Engineer: The target is 50S ribosomal protein L29 from Flavobacteriaceae, possibly a single domain of it: MKIADLSIADCKSAIDFIEELKNNRLELLKTQDLDSNKDDTIKSLHELQYNIRNSLFKRLMKMRTKLE

The starting antibody Fv, numbered sequentially along each chain, is: VH: EVQLVESGAEVKKPGASVKVSCKASGYTFTDFTMHWVRQAPGQRLEWMGWILIRENYTKYSQKFQDRVTITRDTSASTAYMELSSLRSEDTAIYYCARLGFSLYSDDLGDLADAIDYWGQGTLVTVSS VL: QSALTQPASVSGSPGQSITISCTGTSSDVENLEDVSWFQQHPGKAPKLMLYDVSKRPSGVSSRFSGSKSGNTASLTISGLQAEDEADYYCSSETTNNRIVFGGGTKLTVL

This is the structural model for those sequences.
């Protein structure tokens, strides 16, 4: 399933779930005294969440245009 | 009022590095990306990279990825671009720009208009 | 080489309409659904004129319009005026989240 196929509600849920994953990963890195800015998992989660936020924005813009 | 104020002009020798600052005001700094775009005299615009301010996550142009570093200081509402191993062809005006929309709007009522804001540009001259 | 191709120059007379093209040349930008257009006068920073192909920011004249067909986006300026003489750049975000600018088009008003 592509990000572009997610509904607005699914985008919001995925964003929240990724935020939870990021927080769990950050806590793990903290307990290991590791730098989160160098962690590939955190970087991948940032990029995935960015792409979902961009898709959500585009869907909201399409909805606003239809209502006008 | 949104403003992006860049640091002053720089004169550098080949092989040196330059770090340009971009101080933002008039908006929530962490809600937007910040872009760096350069333009050599008489040349086209070249995108160098962007930073997702809240996450401190960067993407770089493939051309510049080995030499450019984009950072930010959220407590100072300031973004930075550092370009290393300077060459004469790096002589250009370097712009910071807030392009696009807030990525953290999740409701129709929160959508902002797409209005771009640019710094005044920082001339970096690289000469031997 | 840019993934977005623009003509180097176009010209028109006051009161006429002109069109500037922007063609995607790689799969990374082939649908051009997010194209923006920037105007740049000499010695000034660029200014956004259109985004998402055809949308105008607040304060941009309705003489500026945009469209796309296939892998080509177009900026049309109607009622051409002397102050429209400038460089115009298209831009798009690639599928790997990088920005590309076209090579720019110099508009001359004769």
């Amino acid at each position: 399933m592509k990000i572009a196929d997610l509904s607005i509600a699914d985008c919001k849920s995925a964003i929240d779930f990724i935020e939870e994953l990021k927080n769990n990963r950050l806590e793990l890195l903290k307990t290991q005294d590791l730098d989160s800015n160098k962690d590939d998992t955190i970087k991948s989660l940032h990029e995935l969440q960015y792409n979902i936020r961009n898709s959500l924005f585009k869907r909201l813009m399409k909805m606003r245009t239809k209502l006008e | 009022e949104v403003q992006l104020v860049e640091s002053g002009a720089e004169v550098k020798k080949p092989g040196a590095s330059v770090k340009v600052s971009c101080k933002a005001s008039g908006y929530t700094f962490t809600d937007f990306t910040m872009h760096w775009v350069r333009q050599a005299p008489g040349q086209r615009l070249e995108w160098m990279g962007w930073i997702l301010i809240r996450e401190n996550y960067t993407k770089y142009s493939q051309k510049f990825q080995d030499r450019v570093t984009i950072t930010r200081d959220t407590s100072a509402s300031t973004a930075y671009m550092e370009l290393s191993s300077l060459r004469s062809e790096d002589t250009a005006i370097y712009y910071c720009a807030r392009l696009g929309f807030s990525l953290y709007s999740d409701d129709l009522g929160d959508l902002a208009d797409a209005i771009d804001y640019w710094g005044q540009g920082t001339l970096v001259t690289v000469s031997s | 080489q840019s993934a977005l191709t623009q003509p180097a120059s176009v010209s028109g007379s006051p009161g006429q309409s002109i069109t500037i093209s922007c063609t995607g040349t790689s799969s990374d930008v082939e649908n051009l659904e997010d194209v923006s257009w920037f105007q740049q006068h000499p010695g000034k920073a660029p200014k956004l004129m259109l985004y998402d192909v055809s949308k105008r920011p607040s304060g941009v004249s309705s003489r500026f319009s945009g469209s796309k067909s296939g892998n080509t986006a177009s900026l049309t300026i109607s009622g051409l005026q002397a102050e429209d003489e400038a460089d115009y750049y298209c831009s798009s975000e690639t599928t790997n989240n990088r920005i590309v600018f076209g090579g720019g088009t110099k508009l001359t008003v004769l």

Analyst: All structures and binding outcomes here are computed, not measured.

Engineer: The first candidate swaps heavy Lys59 to Thr and heavy Asp107 to Gln. What happens?

Analyst: Predicted affinity falls. Lys59, in CDR-H2, forms a salt bridge with target Glu47 that short, uncharged Thr cannot replace. Heavy 107 only grazes target Leu60 either way, so the lost bridge is the likelier cause.

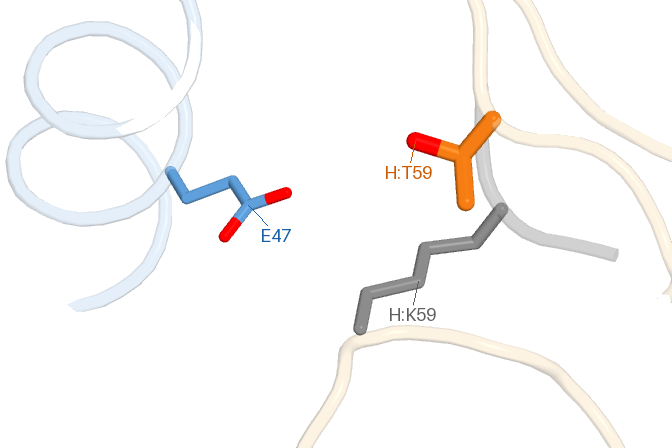
Heavy Lys59 to Thr beside target Glu47, with the old side chain gray, the new one orange and target residues blue. Here and below, any dashes link polar atoms that lie close in one sampled model; some don't hold up in repeat predictions, and the text doesn't count them.

Engineer: What about light Lys55 to Glu, in CDR-L2?

Analyst: This is predicted to improve binding, and it joins the parent sequence. Lys55 rests against target Met61, while Glu makes no lasting contact. However, salt bridges appear from light Asp52 to target Lys58 and from heavy Asp113 to target Arg64. A negative charge probably suits this basic stretch better.

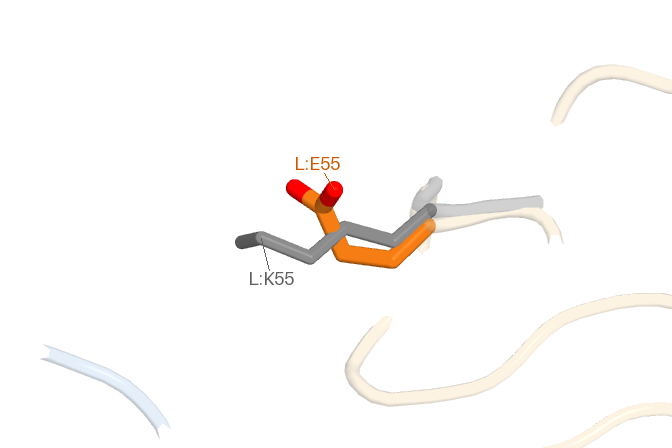
Light Lys55 to Glu, with the old binder overlaid on the new pose and no target residue near enough to draw.

Engineer: And heavy Tyr57 to Gln with light Asn97 to Lys?

Analyst: The predicted effect is negative. Tyr57 lies against target Lys43, His46 and Glu47, hydrogen bonding to Glu47. Gln bonds to His46 and the Lys43 backbone but lets go of Glu47. Light Lys97 also loses Asn's hydrogen bond to target Asn51, so either swap could be responsible.

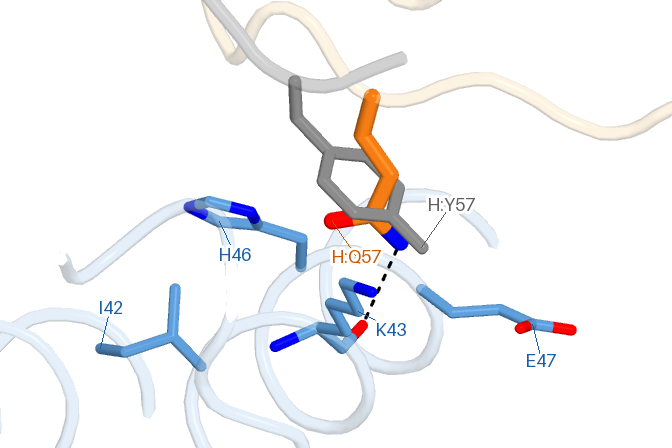
Heavy Tyr57 to Gln near target Lys43, His46 and Glu47.

Engineer: How do heavy Leu103 to Phe and heavy Leu108 to Pro fare, in CDR-H3?

Analyst: Together they are predicted to be deleterious. Phe103 keeps contact with target Tyr50 and Arg53 but lacks Leu's backbone hydrogen bond to Arg53. Pro108 touches target Leu60, Met63 and Arg64, as Leu does. Light Asp52 also loses its bridge to target Lys58, so perhaps a reshaped loop shifts the fit.

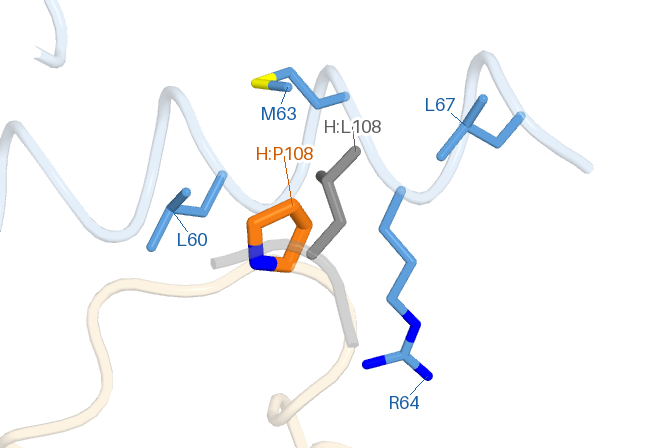
Heavy Leu108 to Pro near target Leu60, Met63 and Arg64.

Engineer: What if heavy Leu108 alone goes to Trp?

Analyst: That is predicted to be neutral, so Leu stays. Trp leaves target Leu60, Met63 and Arg64 for Phe57, while heavy Phe101 shifts from target Phe57 to Met61. The bulk seems to trade contacts without a net gain.

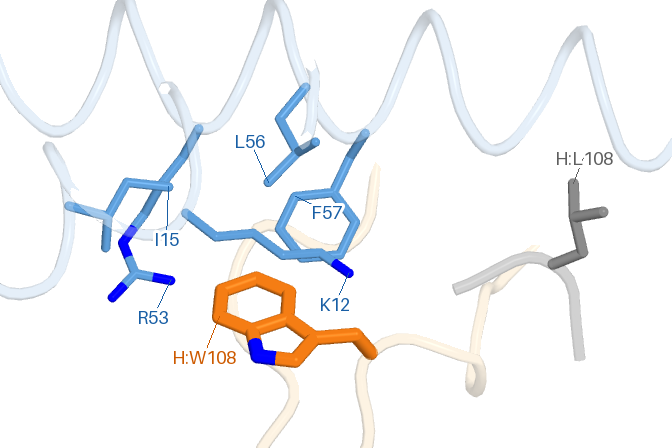
Heavy Leu108 to Trp near target Arg53, Leu56 and Phe57, with the old binder overlaid on the new pose.

Engineer: And heavy Glu55 to Asp, in CDR-H2?

Analyst: Predicted affinity holds steady, and the parent sequence keeps Glu. Both acids pair with target Lys22 and lean on His46, so either length appears to serve.

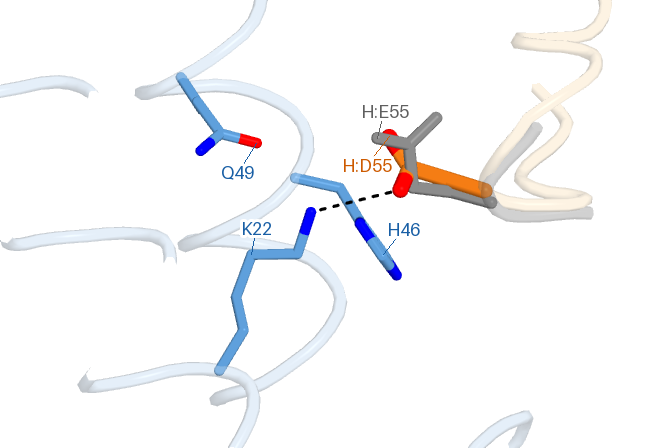
Heavy Glu55 to Asp near target Lys22 and His46.

Engineer: What does heavy Tyr57 to Glu do?

Analyst: It is predicted to impair binding. Glu still touches target Lys43 and His46, but the packing and hydrogen bond with Glu47 vanish, as does heavy Glu55's bridge to target Lys22. An acid is plausibly a poor substitute for a broad ring beside an acidic target residue.

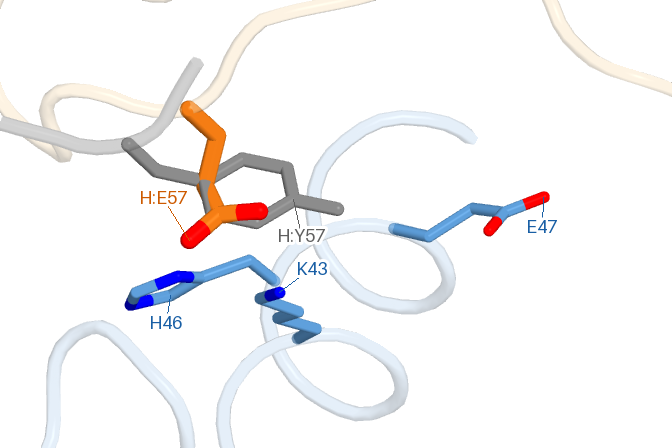
Heavy Tyr57 to Glu near target Lys43, His46 and Glu47.

Engineer: How about heavy Ser102 to Gly with heavy Tyr104 to Phe?

Analyst: Predicted affinity rises, and both enter the parent sequence. Local contacts explain little: heavy 102 still just brushes target Phe57, and Phe104 lies on target Arg53 as Tyr does. Elsewhere, heavy Arg54 gains a salt bridge to target Glu19, despite nearing Lys22, and heavy Leu52 meets target Tyr50. The binder may settle differently, but neither swap can be credited alone.

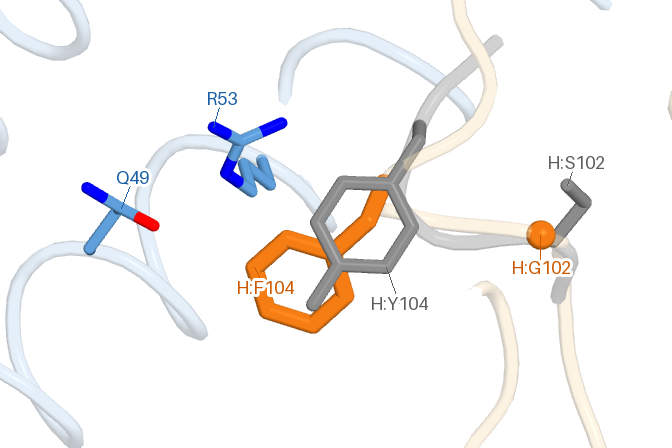
Heavy Tyr104 to Phe and Ser102 to Gly, with target Gln49 and Arg53.

Engineer: Next come heavy Tyr57 to Arg and heavy Phe101 to His.

Analyst: The predicted effect is strongly negative. Arg57 bridges to target Glu47 but no longer covers Lys43. Phe101 spans target Phe57, Lys58 and Met61, whereas the more polar His gives up Met61 and hydrogen bonds to Asn54. Heavy Arg54's bridge to target Glu19 goes too. The new polar bonds apparently cannot make up for these losses.

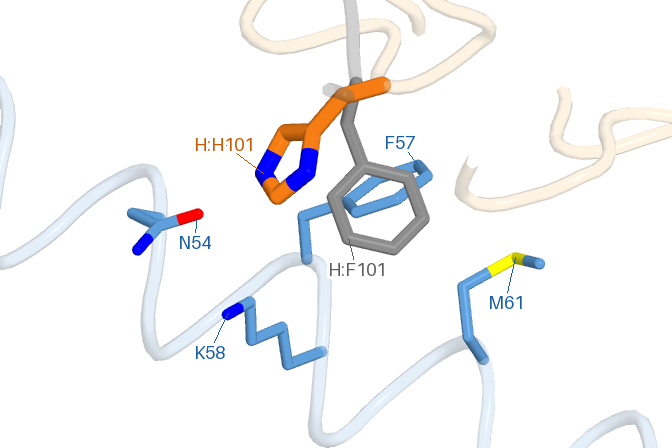
Heavy Phe101 to His near target Asn54, Phe57, Lys58 and Met61.

Engineer: What about heavy Phe104 to Ile with light Asp52 to Gln?

Analyst: Predicted affinity falls sharply, and no reliable pose emerges, so the new contacts are unknown. The pair removes the ring lying on target Arg53 and the charge bridging target Lys58 and Lys62. Either loss could matter.

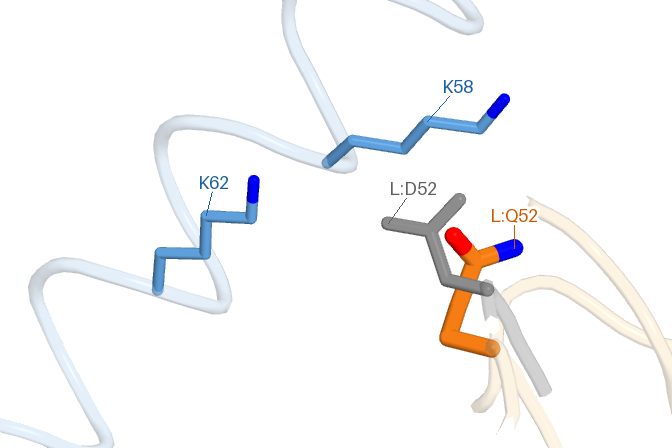
Light Asp52 to Gln, with target Lys58 and Lys62.

Engineer: And heavy Glu55 to Asp together with light Tyr51 to Leu?

Analyst: The combination is predicted to be beneficial and becomes the parent sequence. In the light framework, Tyr51 hardly reaches target Met61, while Leu packs against it, as light Glu55 now does. Heavy Asp55 keeps the bridge to target Lys22 without Glu's closeness to the like-charged Glu19. Asp alone is predicted neutral in the earlier background, which hints at Leu's hydrophobic fit, though both may contribute.

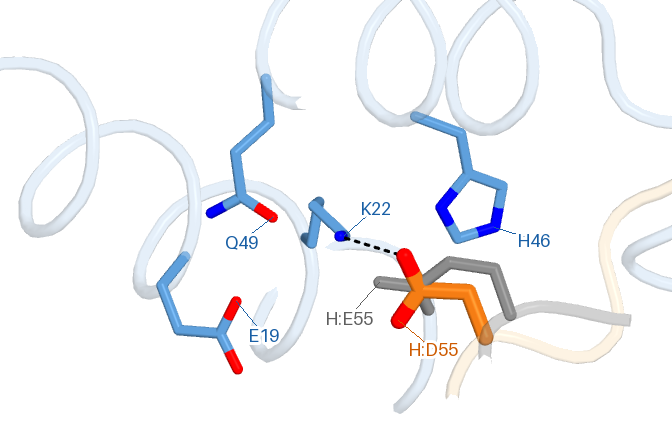
Heavy Glu55 to Asp near target Glu19, Lys22 and His46.

Engineer: What follows from heavy Thr33 to Phe and heavy Leu103 to Asp?

Analyst: They are predicted to impair binding severely, leaving no trustworthy pose. Leu103 nestles among target Tyr50, Arg53, Asn54 and Phe57, where burying a charge would probably be costly. Thr33, in CDR-H1, only skims target Tyr50, and a large ring might crowd it.

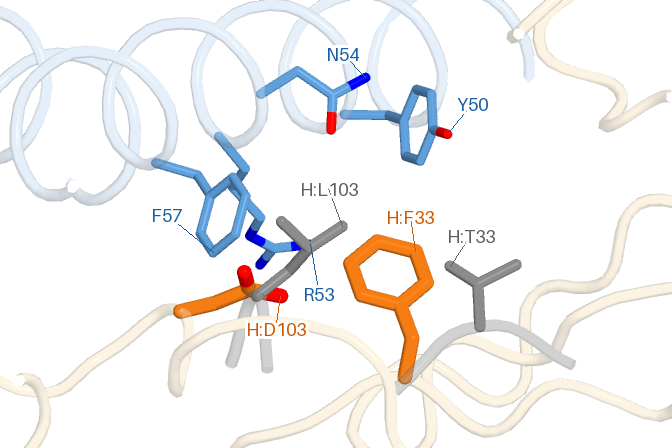
Heavy Leu103 to Asp and Thr33 to Phe, with target Tyr50, Arg53, Asn54 and Phe57.

Engineer: How about heavy Asp55 to Lys with heavy Leu108 to Phe?

Analyst: Predicted affinity falls. Lys55 pairs with target Glu19 but faces the like charge of Lys22, Asp's former partner, and heavy Arg54 loses its own bridge to Glu19. Phe108 adds target Lys12 and Leu56 to Leu's contacts with Phe57 and Leu60. With Trp tolerated there earlier, the charge reversal is the stronger suspect.

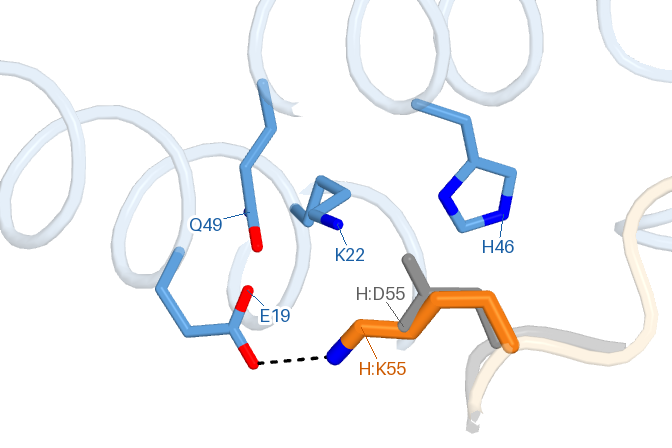
Heavy Asp55 to Lys near target Glu19, Lys22 and His46.

Engineer: And heavy Gly102 to Leu with light Arg56 to Lys?

Analyst: This pair is predicted to be deleterious. Leu102 grazes target Arg53 instead of Phe57, and light 56 makes no stable contact either way. Heavy Arg54 loses target Glu19, and heavy Phe101 loses target Lys58, so added bulk may disturb the loop.

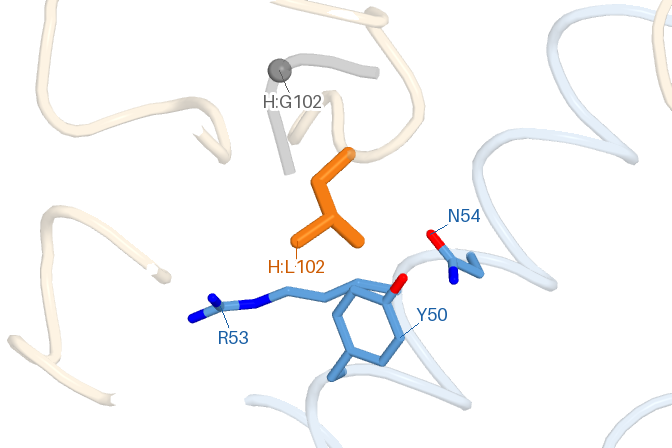
Heavy Gly102 to Leu near target Tyr50, Arg53 and Asn54.

Engineer: What does light Arg56 to Tyr do by itself?

Analyst: The predicted effect is negligible, so Arg remains. Neither side chain engages the target. That tolerance points toward heavy Leu102 as the previous candidate's problem.

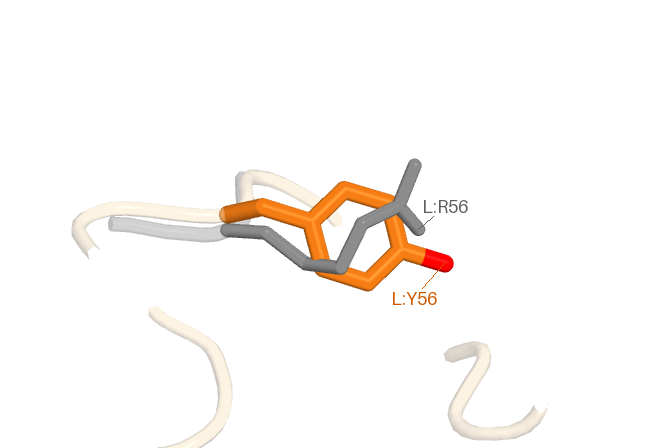
Light Arg56 to Tyr, with no target residue near enough to draw.

Engineer: And heavy Phe104 to Thr?

Analyst: Binding is predicted to weaken. Thr loses the contact with target Arg53, and heavy Arg54's bridge to target Glu19 also disappears. Tyr and Phe both make that Arg53 contact, which suggests the arginine favors a flat aromatic face.

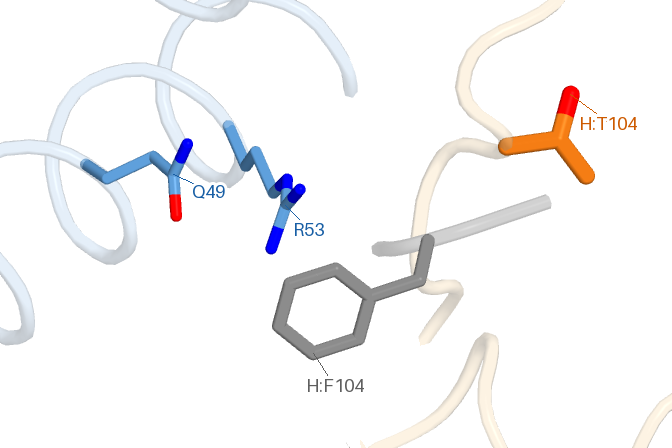
Heavy Phe104 to Thr near target Gln49 and Arg53.

Engineer: What about heavy Asp110 to Thr with light Glu93 to Asp?

Analyst: Predicted affinity is essentially unchanged, and neither is kept. Thr110 drops a marginal contact with target Arg64, and the shorter Asp93 loses Glu's hydrogen bond and packing with target Tyr50. New hydrogen bonds, from heavy Asp55 to target His46 and light Asn97 to target Glu47, may compensate.

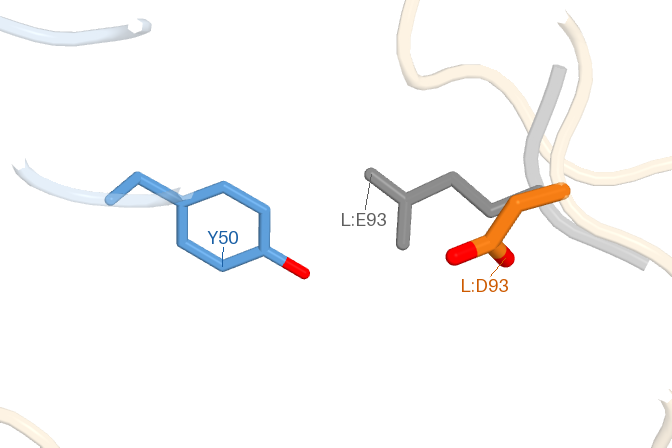
Light Glu93 to Asp beside target Tyr50.

Engineer: Which design comes out best overall?

Analyst: The one carrying heavy Glu55 to Asp, Ser102 to Gly and Tyr104 to Phe, plus light Tyr51 to Leu and Lys55 to Glu. It is predicted to bind far better than the start, with a confidently modelled interface.

Its sequence is: VH: EVQLVESGAEVKKPGASVKVSCKASGYTFTDFTMHWVRQAPGQRLEWMGWILIRDNYTKYSQKFQDRVTITRDTSASTAYMELSSLRSEDTAIYYCARLGFGLFSDDLGDLADAIDYWGQGTLVTVSS VL: QSALTQPASVSGSPGQSITISCTGTSSDVENLEDVSWFQQHPGKAPKLMLLDVSERPSGVSSRFSGSKSGNTASLTISGLQAEDEADYYCSSETTNNRIVFGGGTKLTVL

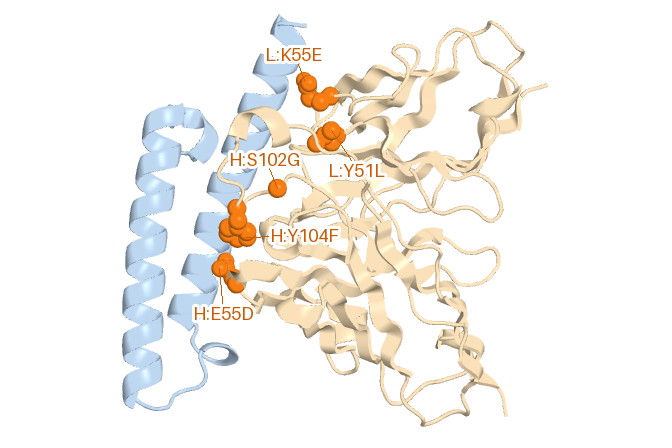
The final complex, with the target pale blue, the binder pale orange and side chains that differ from the start as orange spheres.

Engineer: So what does this target want from a binder?

Analyst: The predictions favor hydrophobic cover along its helical surface: heavy Leu103 between target Tyr50 and Phe57, heavy Phe101 across Phe57 to Met61, and light Leu51 on Met61. They favor aromatic rings at heavy 57, over target Lys43, His46 and Glu47, and at heavy 104, against target Arg53, with a small residue at heavy 102.

Around that, they favor matched charges. Acids at light 52 and 55 and heavy 113 face the basic stretch of target Lys58, Lys62 and Arg64. An acid at heavy 55 meets target Lys22, while heavy Arg54 and Lys59 pair with target Glu19 and Glu47.

They argue against replacing those rings, putting charge at heavy 103, removing the charge at heavy 59 or light 52, or placing Lys at position 55 of either chain, though several of these lessons rest on paired swaps. Extra bulk at heavy 108 brings no predicted gain.